Client: Our target comes from a LysR family transcriptional regulator of Enterobacteriaceae: MSAQDRQTLSLPSLRNLQAFIAVANALSIHQAAEQLNVTPSAVSHQIASLESWMGKKLFIRSGKGVQLTPTGEKYLREVSAAMSAIGRATDQIVKEKDNAVLRVHSSPTFGSSCL

The starting nanobody is: QVQLVESGGGLVQAGGSLRLSCAASGRTSSLKAMGWFRQAQGKEREFVATIRLSGGSTYYTNSVKGRFTISRDDATNTVYLQMNSLKPEDTAIYYCAASEIDFFPGLPRDVLYDYWGQGTQVTVSS

Folding the sequences together gives this model.
């Protein structure tokens, strides 16, 4: 495994992307923090980390609070579409029935499967 | 390739009600959500409500919660906005919008919508 292979991965963290989407939709760090069940300072750090990693500003301050830059609006569309596709793939797998639908043990599992 | 047609706008006195309709036609099988935006004269277009076409989850802007209800008729690919207790501040052109993005809790940014209707005027007089 070469050093060049290790340098080809270029994805931001999922946590930072989720914070970005939540702030972009709410245009409010406090509302995003409530939605994500984390502190406002954690959300601010996640946004700053994402912007630093990308070398781009996604948000700006305004008289109305937080607003998206034009780059931020484009990124919101792209990331939301990608996350939607991931969510669909996950939902499809979770809703599939297992080949062995009968269980022989009483365990604290839920419904028809372990999810 | 998707067309959205709004109807049901008009003039109504404050405290009154209107029901807007949005019929989707064309390649509608790709649609995941439909919603309503509005634009008052001299203002930016703002989000009103969205409904997820799978499962029917809804999301509203705060200023219309409890007064407006978005709903859907699966059989006709039609989405409705029931607007009750109307105020002069609700005066705007109302736009139907549709998205191929399936993301919850709602789609409150206009950049997330792929298709737009031509709009229908709602005027609330005092």

How does it sit?

Consultant: Its CDR3 loop lies against a largely helical surface. Numbering each chain sequentially, the binder's Ile101, Phe103, Pro108 and Leu112 pack against target residues including Ile21, Asn25, Leu76 and Arg77. All structures and outcomes here are computed predictions, plausible but untested by experiment.

Client: Taking that as the template, the first step is Phe103→Tyr. The phenylalanine rests on the target's Ile21 and Met83.

Consultant: This is expected to reduce affinity. No reliable pose emerges, so contacts cannot explain why.

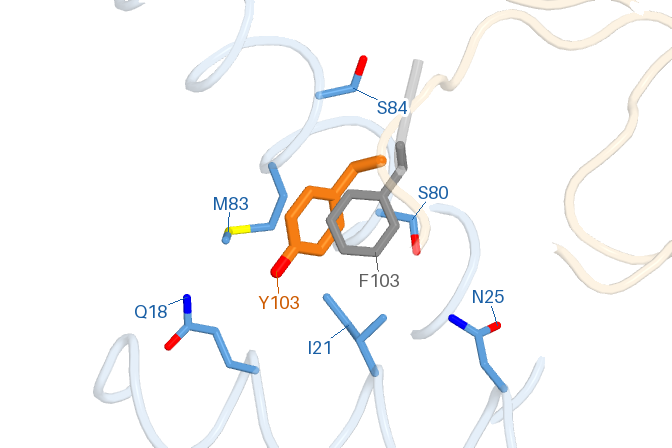
Phe103→Tyr near Ile21 and Met83, with the old side chain gray, the new orange and target residues blue. Throughout, dashed lines are the polar contacts of just the one model drawn; a bond that most other predictions lack is treated as absent in the text.

Client: What about Pro108→Tyr, where proline touches the target's Asn25?

Consultant: The variant is predicted to bind more weakly. Its placement becomes uncertain, perhaps because this template relies on proline to shape the loop.

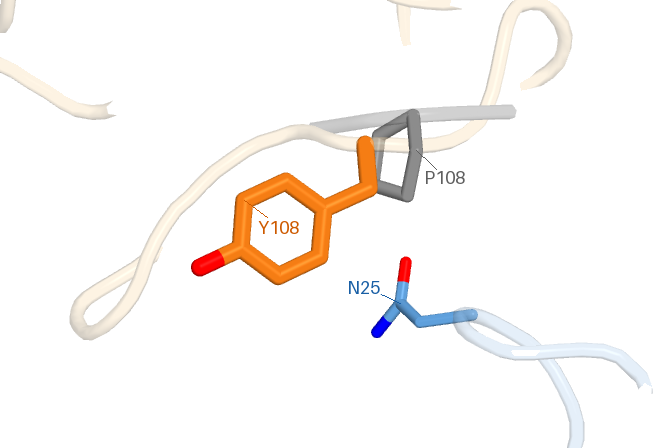
Pro108→Tyr beside the target's Asn25.

Client: Asp114 forms a salt bridge with the target's Arg77. And Asp114→Leu?

Consultant: That is expected to hurt. The model finds no convincing fit, plausibly because leucine cannot pair with arginine's charge.

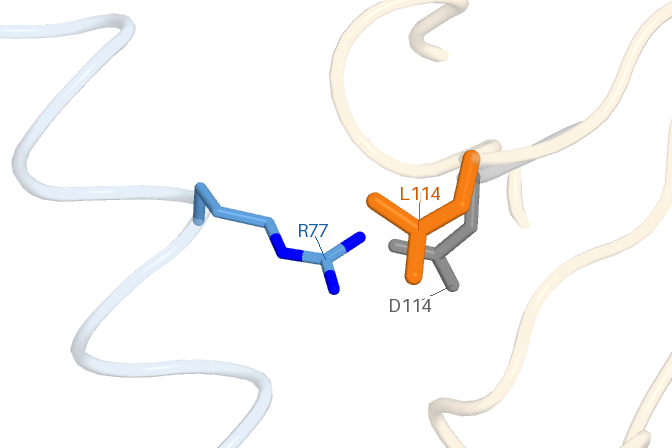
Asp114→Leu overlaid on the template's pose, with target Arg77.

Client: Ile101 nestles against the target's Arg77, Ser80 and Ala81. How does Ile101→Trp fare?

Consultant: It is predicted to be harmful, leaving the docking unresolved. Tryptophan may be too bulky so close to the helix.

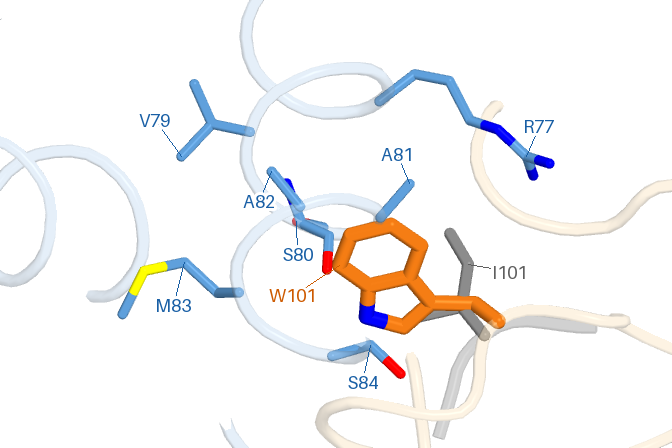
Ile101→Trp overlaid on the template's pose, near target Arg77, Ser80 and Ala81.

Client: Next is Arg109→Met/Tyr113→Trp. The arginine contacts the target's Asn25 and Leu76, while the tyrosine grazes Arg77.

Consultant: Together they are expected to reduce affinity. There is no dependable pose, and either substitution could be responsible.

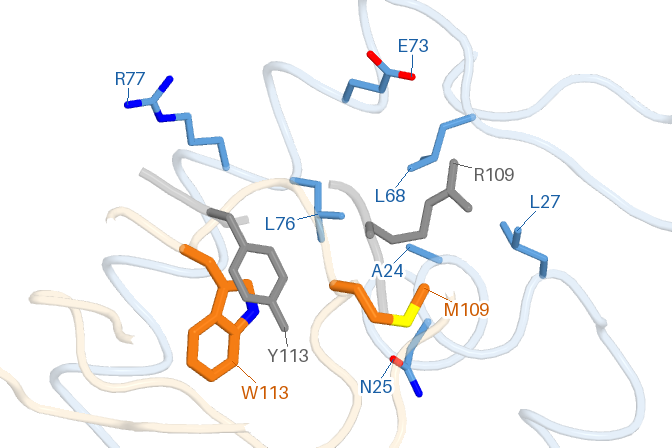
Arg109→Met/Tyr113→Trp with target Asn25, Leu76 and Arg77.

Client: And Asp102→Tyr/Arg109→Val? Asp102 has a backbone hydrogen bond with the target's Ser84, and Arg109 still meets Asn25 and Leu76.

Consultant: This pair is expected to hurt, and no clear binding mode appears. Valine lacks arginine's reach and charge, but the tyrosine could also be at fault.

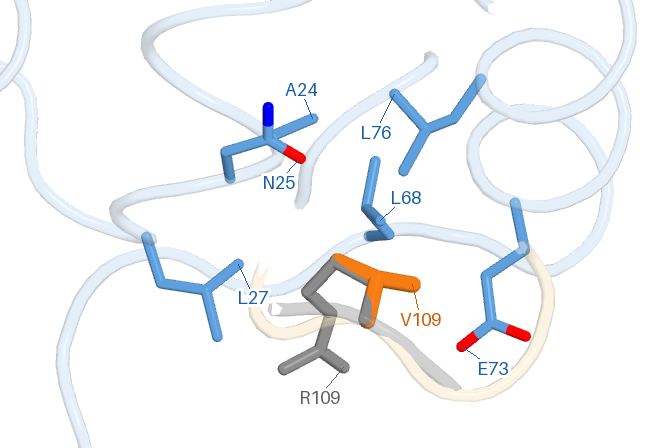
Arg109→Val overlaid on the template's pose, near target Asn25 and Leu76.

Client: What does Tyr113→Arg do, given how lightly that tyrosine brushes the target's Arg77?

Consultant: The design is predicted to bind more weakly, with an uncertain orientation. Another positive charge near Arg77 may be repelled.

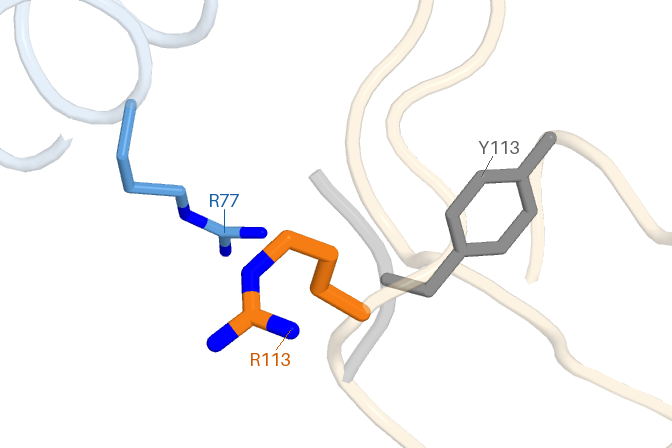
Tyr113→Arg overlaid on the template's pose, with target Arg77.

Client: Consider Ile101→Val/Asp110→Lys. Ile101 lies on the target's Arg77, Ser80 and Ala81, whereas Asp110 has no lasting contact.

Consultant: The combination is predicted to be harmful. Without a trustworthy pose, lost packing from the smaller valine and the charge reversal both remain possible causes.

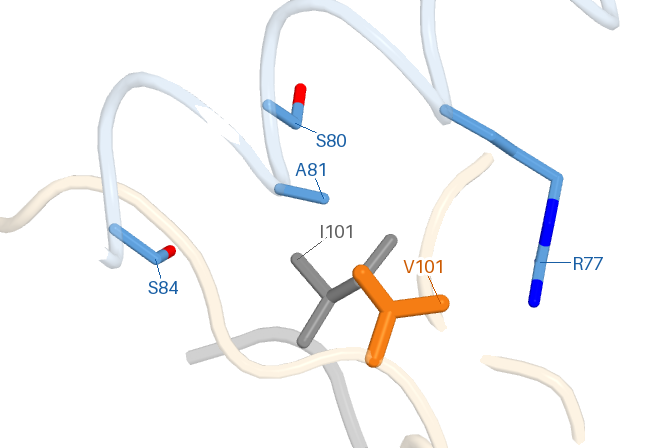
Ile101→Val against target Arg77, Ser80 and Ala81.

Client: How about Arg109→Trp alone, at the spot touching the target's Asn25 and Leu76?

Consultant: It is expected to reduce affinity, and the complex is poorly defined. Along with the methionine and valine variants, this suggests that hydrophobic side chains cannot stand in for the long, charged arginine.

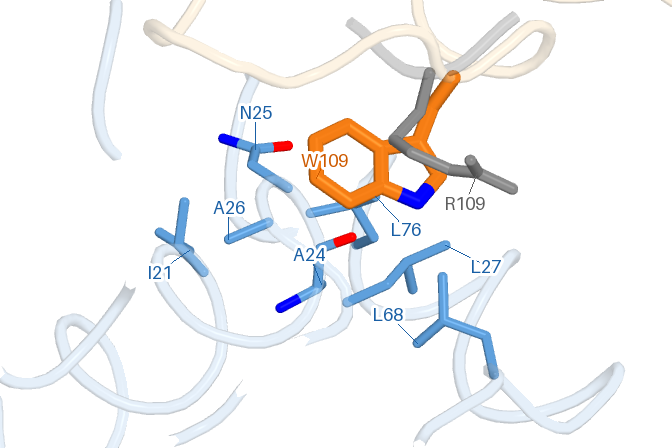
Arg109→Trp overlaid on the template's pose, near target Ala24, Asn25 and Leu76.

Client: Then Ile101→Leu/Asp102→Thr, changing the residues that meet the target's Arg77, Ser80, Ala81 and Ser84?

Consultant: That is expected to hurt, again without a credible pose. Isoleucine's particular shape may matter, though the threonine prevents a firm conclusion.

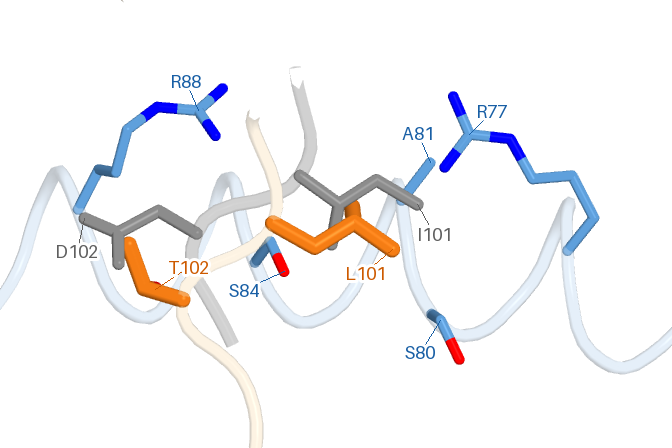
Ile101→Leu/Asp102→Thr along target Arg77, Ser80, Ala81 and Ser84.

Client: Arg52, in CDR2, makes no persistent contact with the target. What of Arg52→Ser?

Consultant: It is predicted to be harmless, with about the same affinity. Serine makes no lasting contact either, which probably explains the indifference. The starting design remains the template.

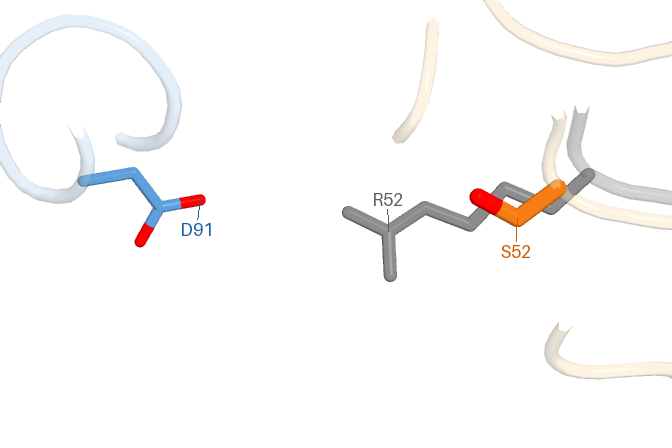
Arg52→Ser with the target's Asp91.

Client: Now Lys32→Tyr/Phe103→Tyr. Lys32, in CDR1, has no steady partner, and Phe103 sits on the target's Ile21 and Met83.

Consultant: This design is predicted to bind more tightly and becomes the template. Tyr32 packs against the target's Arg88, and aromatic rings often pair well with arginine. Tyr103 keeps Ile21 and Met83 and adds Ser84 and the target's own Pro108. Since Phe103→Tyr alone is unfavorable, Tyr32 seems to make the difference, either by itself or in cooperation with Tyr103.

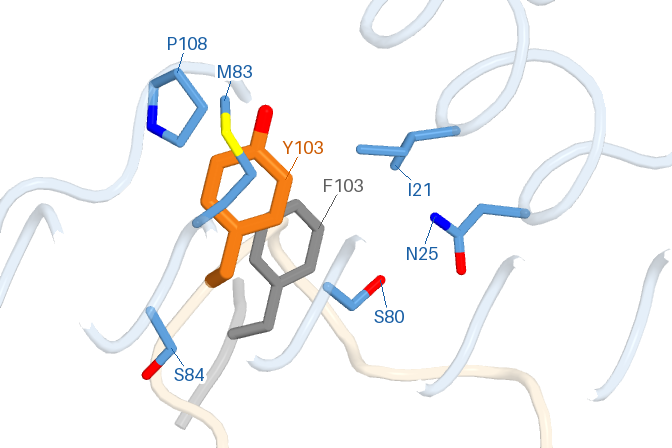
Phe103→Tyr among target Ile21, Met83, Ser84 and Pro108.

Client: Leu112 leans on the target's Leu76 and has a backbone hydrogen bond with Arg77. What happens with Leu112→Asp?

Consultant: It is expected to reduce affinity sharply, and no stable placement is found. A carboxylate probably suits the nonpolar Leu76 poorly, even with Arg77 nearby.

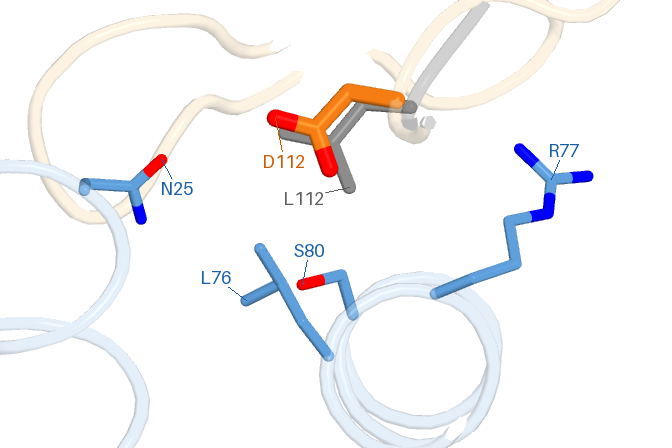
Leu112→Asp overlaid on the template's pose, near target Leu76 and Arg77.

Client: And Pro108→Tyr on this template, where the binder's proline touches the target's Asn25 and Leu115?

Consultant: Here it is expected to help, and it is carried forward. Tyr108 packs on the target's Asn25 and Ala26 and makes a backbone hydrogen bond with Asn25. The binder's Gly106 gains one with Asn25 too, and its Val111 reaches the target's Glu73. Because the same substitution is unfavorable in the starting design, the tyrosines at 32 and 103 may steady the pose enough to accommodate it.

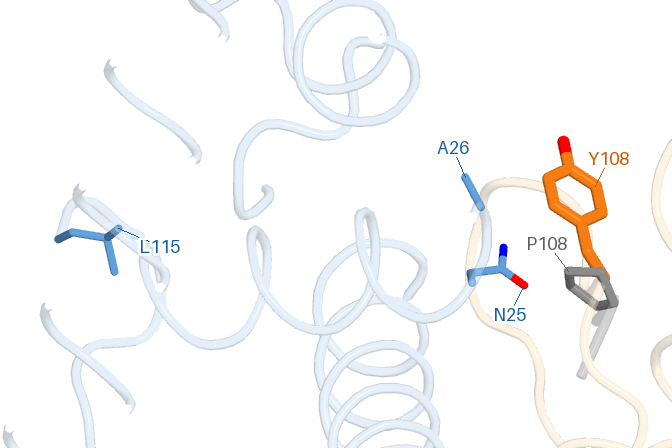
Pro108→Tyr with target Asn25, Ala26 and Leu115.

Client: In this template, Asp110 sits close to the target's Glu73, another negative charge. What about Asp110→Pro?

Consultant: That is expected to enhance affinity greatly, so it stays. Pro110 has no steady target contact, but its neighbors shift. Leu107 replaces Gly106 in the backbone hydrogen bond with the target's Asn25, Arg109 gains packing on Ala24, and Val111 leaves Glu73. Proline probably relieves repulsion and stiffens the loop. Lysine would also remove the negative charge, but it appears only alongside Ile101→Val on the starting design, so it cannot separate these explanations.

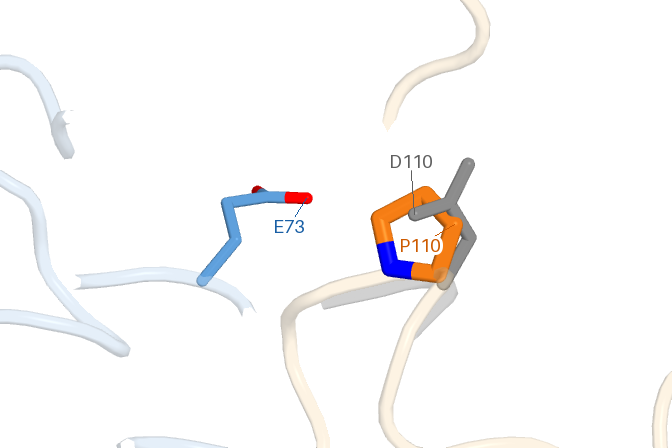
Asp110→Pro near the target's Glu73.

Client: Which design is best overall?

Consultant: The one carrying Lys32→Tyr/Phe103→Tyr/Pro108→Tyr/Asp110→Pro. It has a confidently modelled interface and is predicted to bind far more tightly than the start: QVQLVESGGGLVQAGGSLRLSCAASGRTSSLYAMGWFRQAQGKEREFVATIRLSGGSTYYTNSVKGRFTISRDDATNTVYLQMNSLKPEDTAIYYCAASEIDYFPGLYRPVLYDYWGQGTQVTVSS

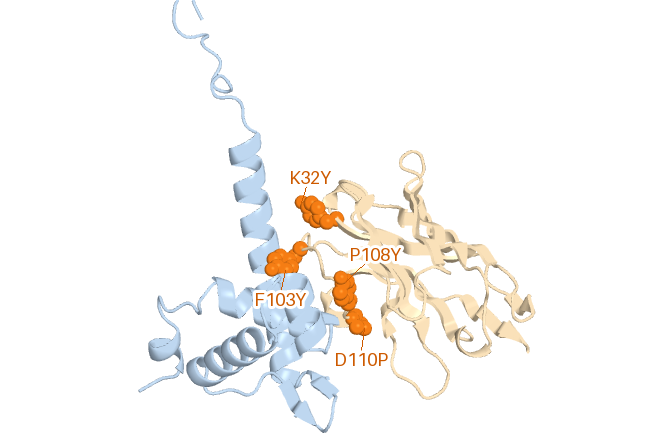
The final complex, with the target pale blue, the binder pale orange and the substituted side chains as orange spheres.

Client: So what does this target want from a binder?

Consultant: The predictions favor hydrophobic packing from Ile101 on the target's Arg77, Ser80 and Ala81, and from Leu112 on Leu76. They favor complementary charges, with Asp114 facing the target's Arg77 and Arg109 forming a salt bridge with Glu73 in the final design. Tyrosines at 32 and 103, taken together, suit the target's Arg88 and its Ile21 and Met83 patch, and with those present, Tyr108 suits Asn25. Backbone hydrogen bonds link Asn25, Arg77 and Ser84 to the binder's CDR3, where proline is preferred at 110.

They argue against great bulk at binder position 101, hydrophobic replacements at 109 or 114, negative charge at 110 or 112, and positive charge at 113. The tyrosines at 103 and 108 depend on context, as each is predicted to be harmful when added alone to the starting design.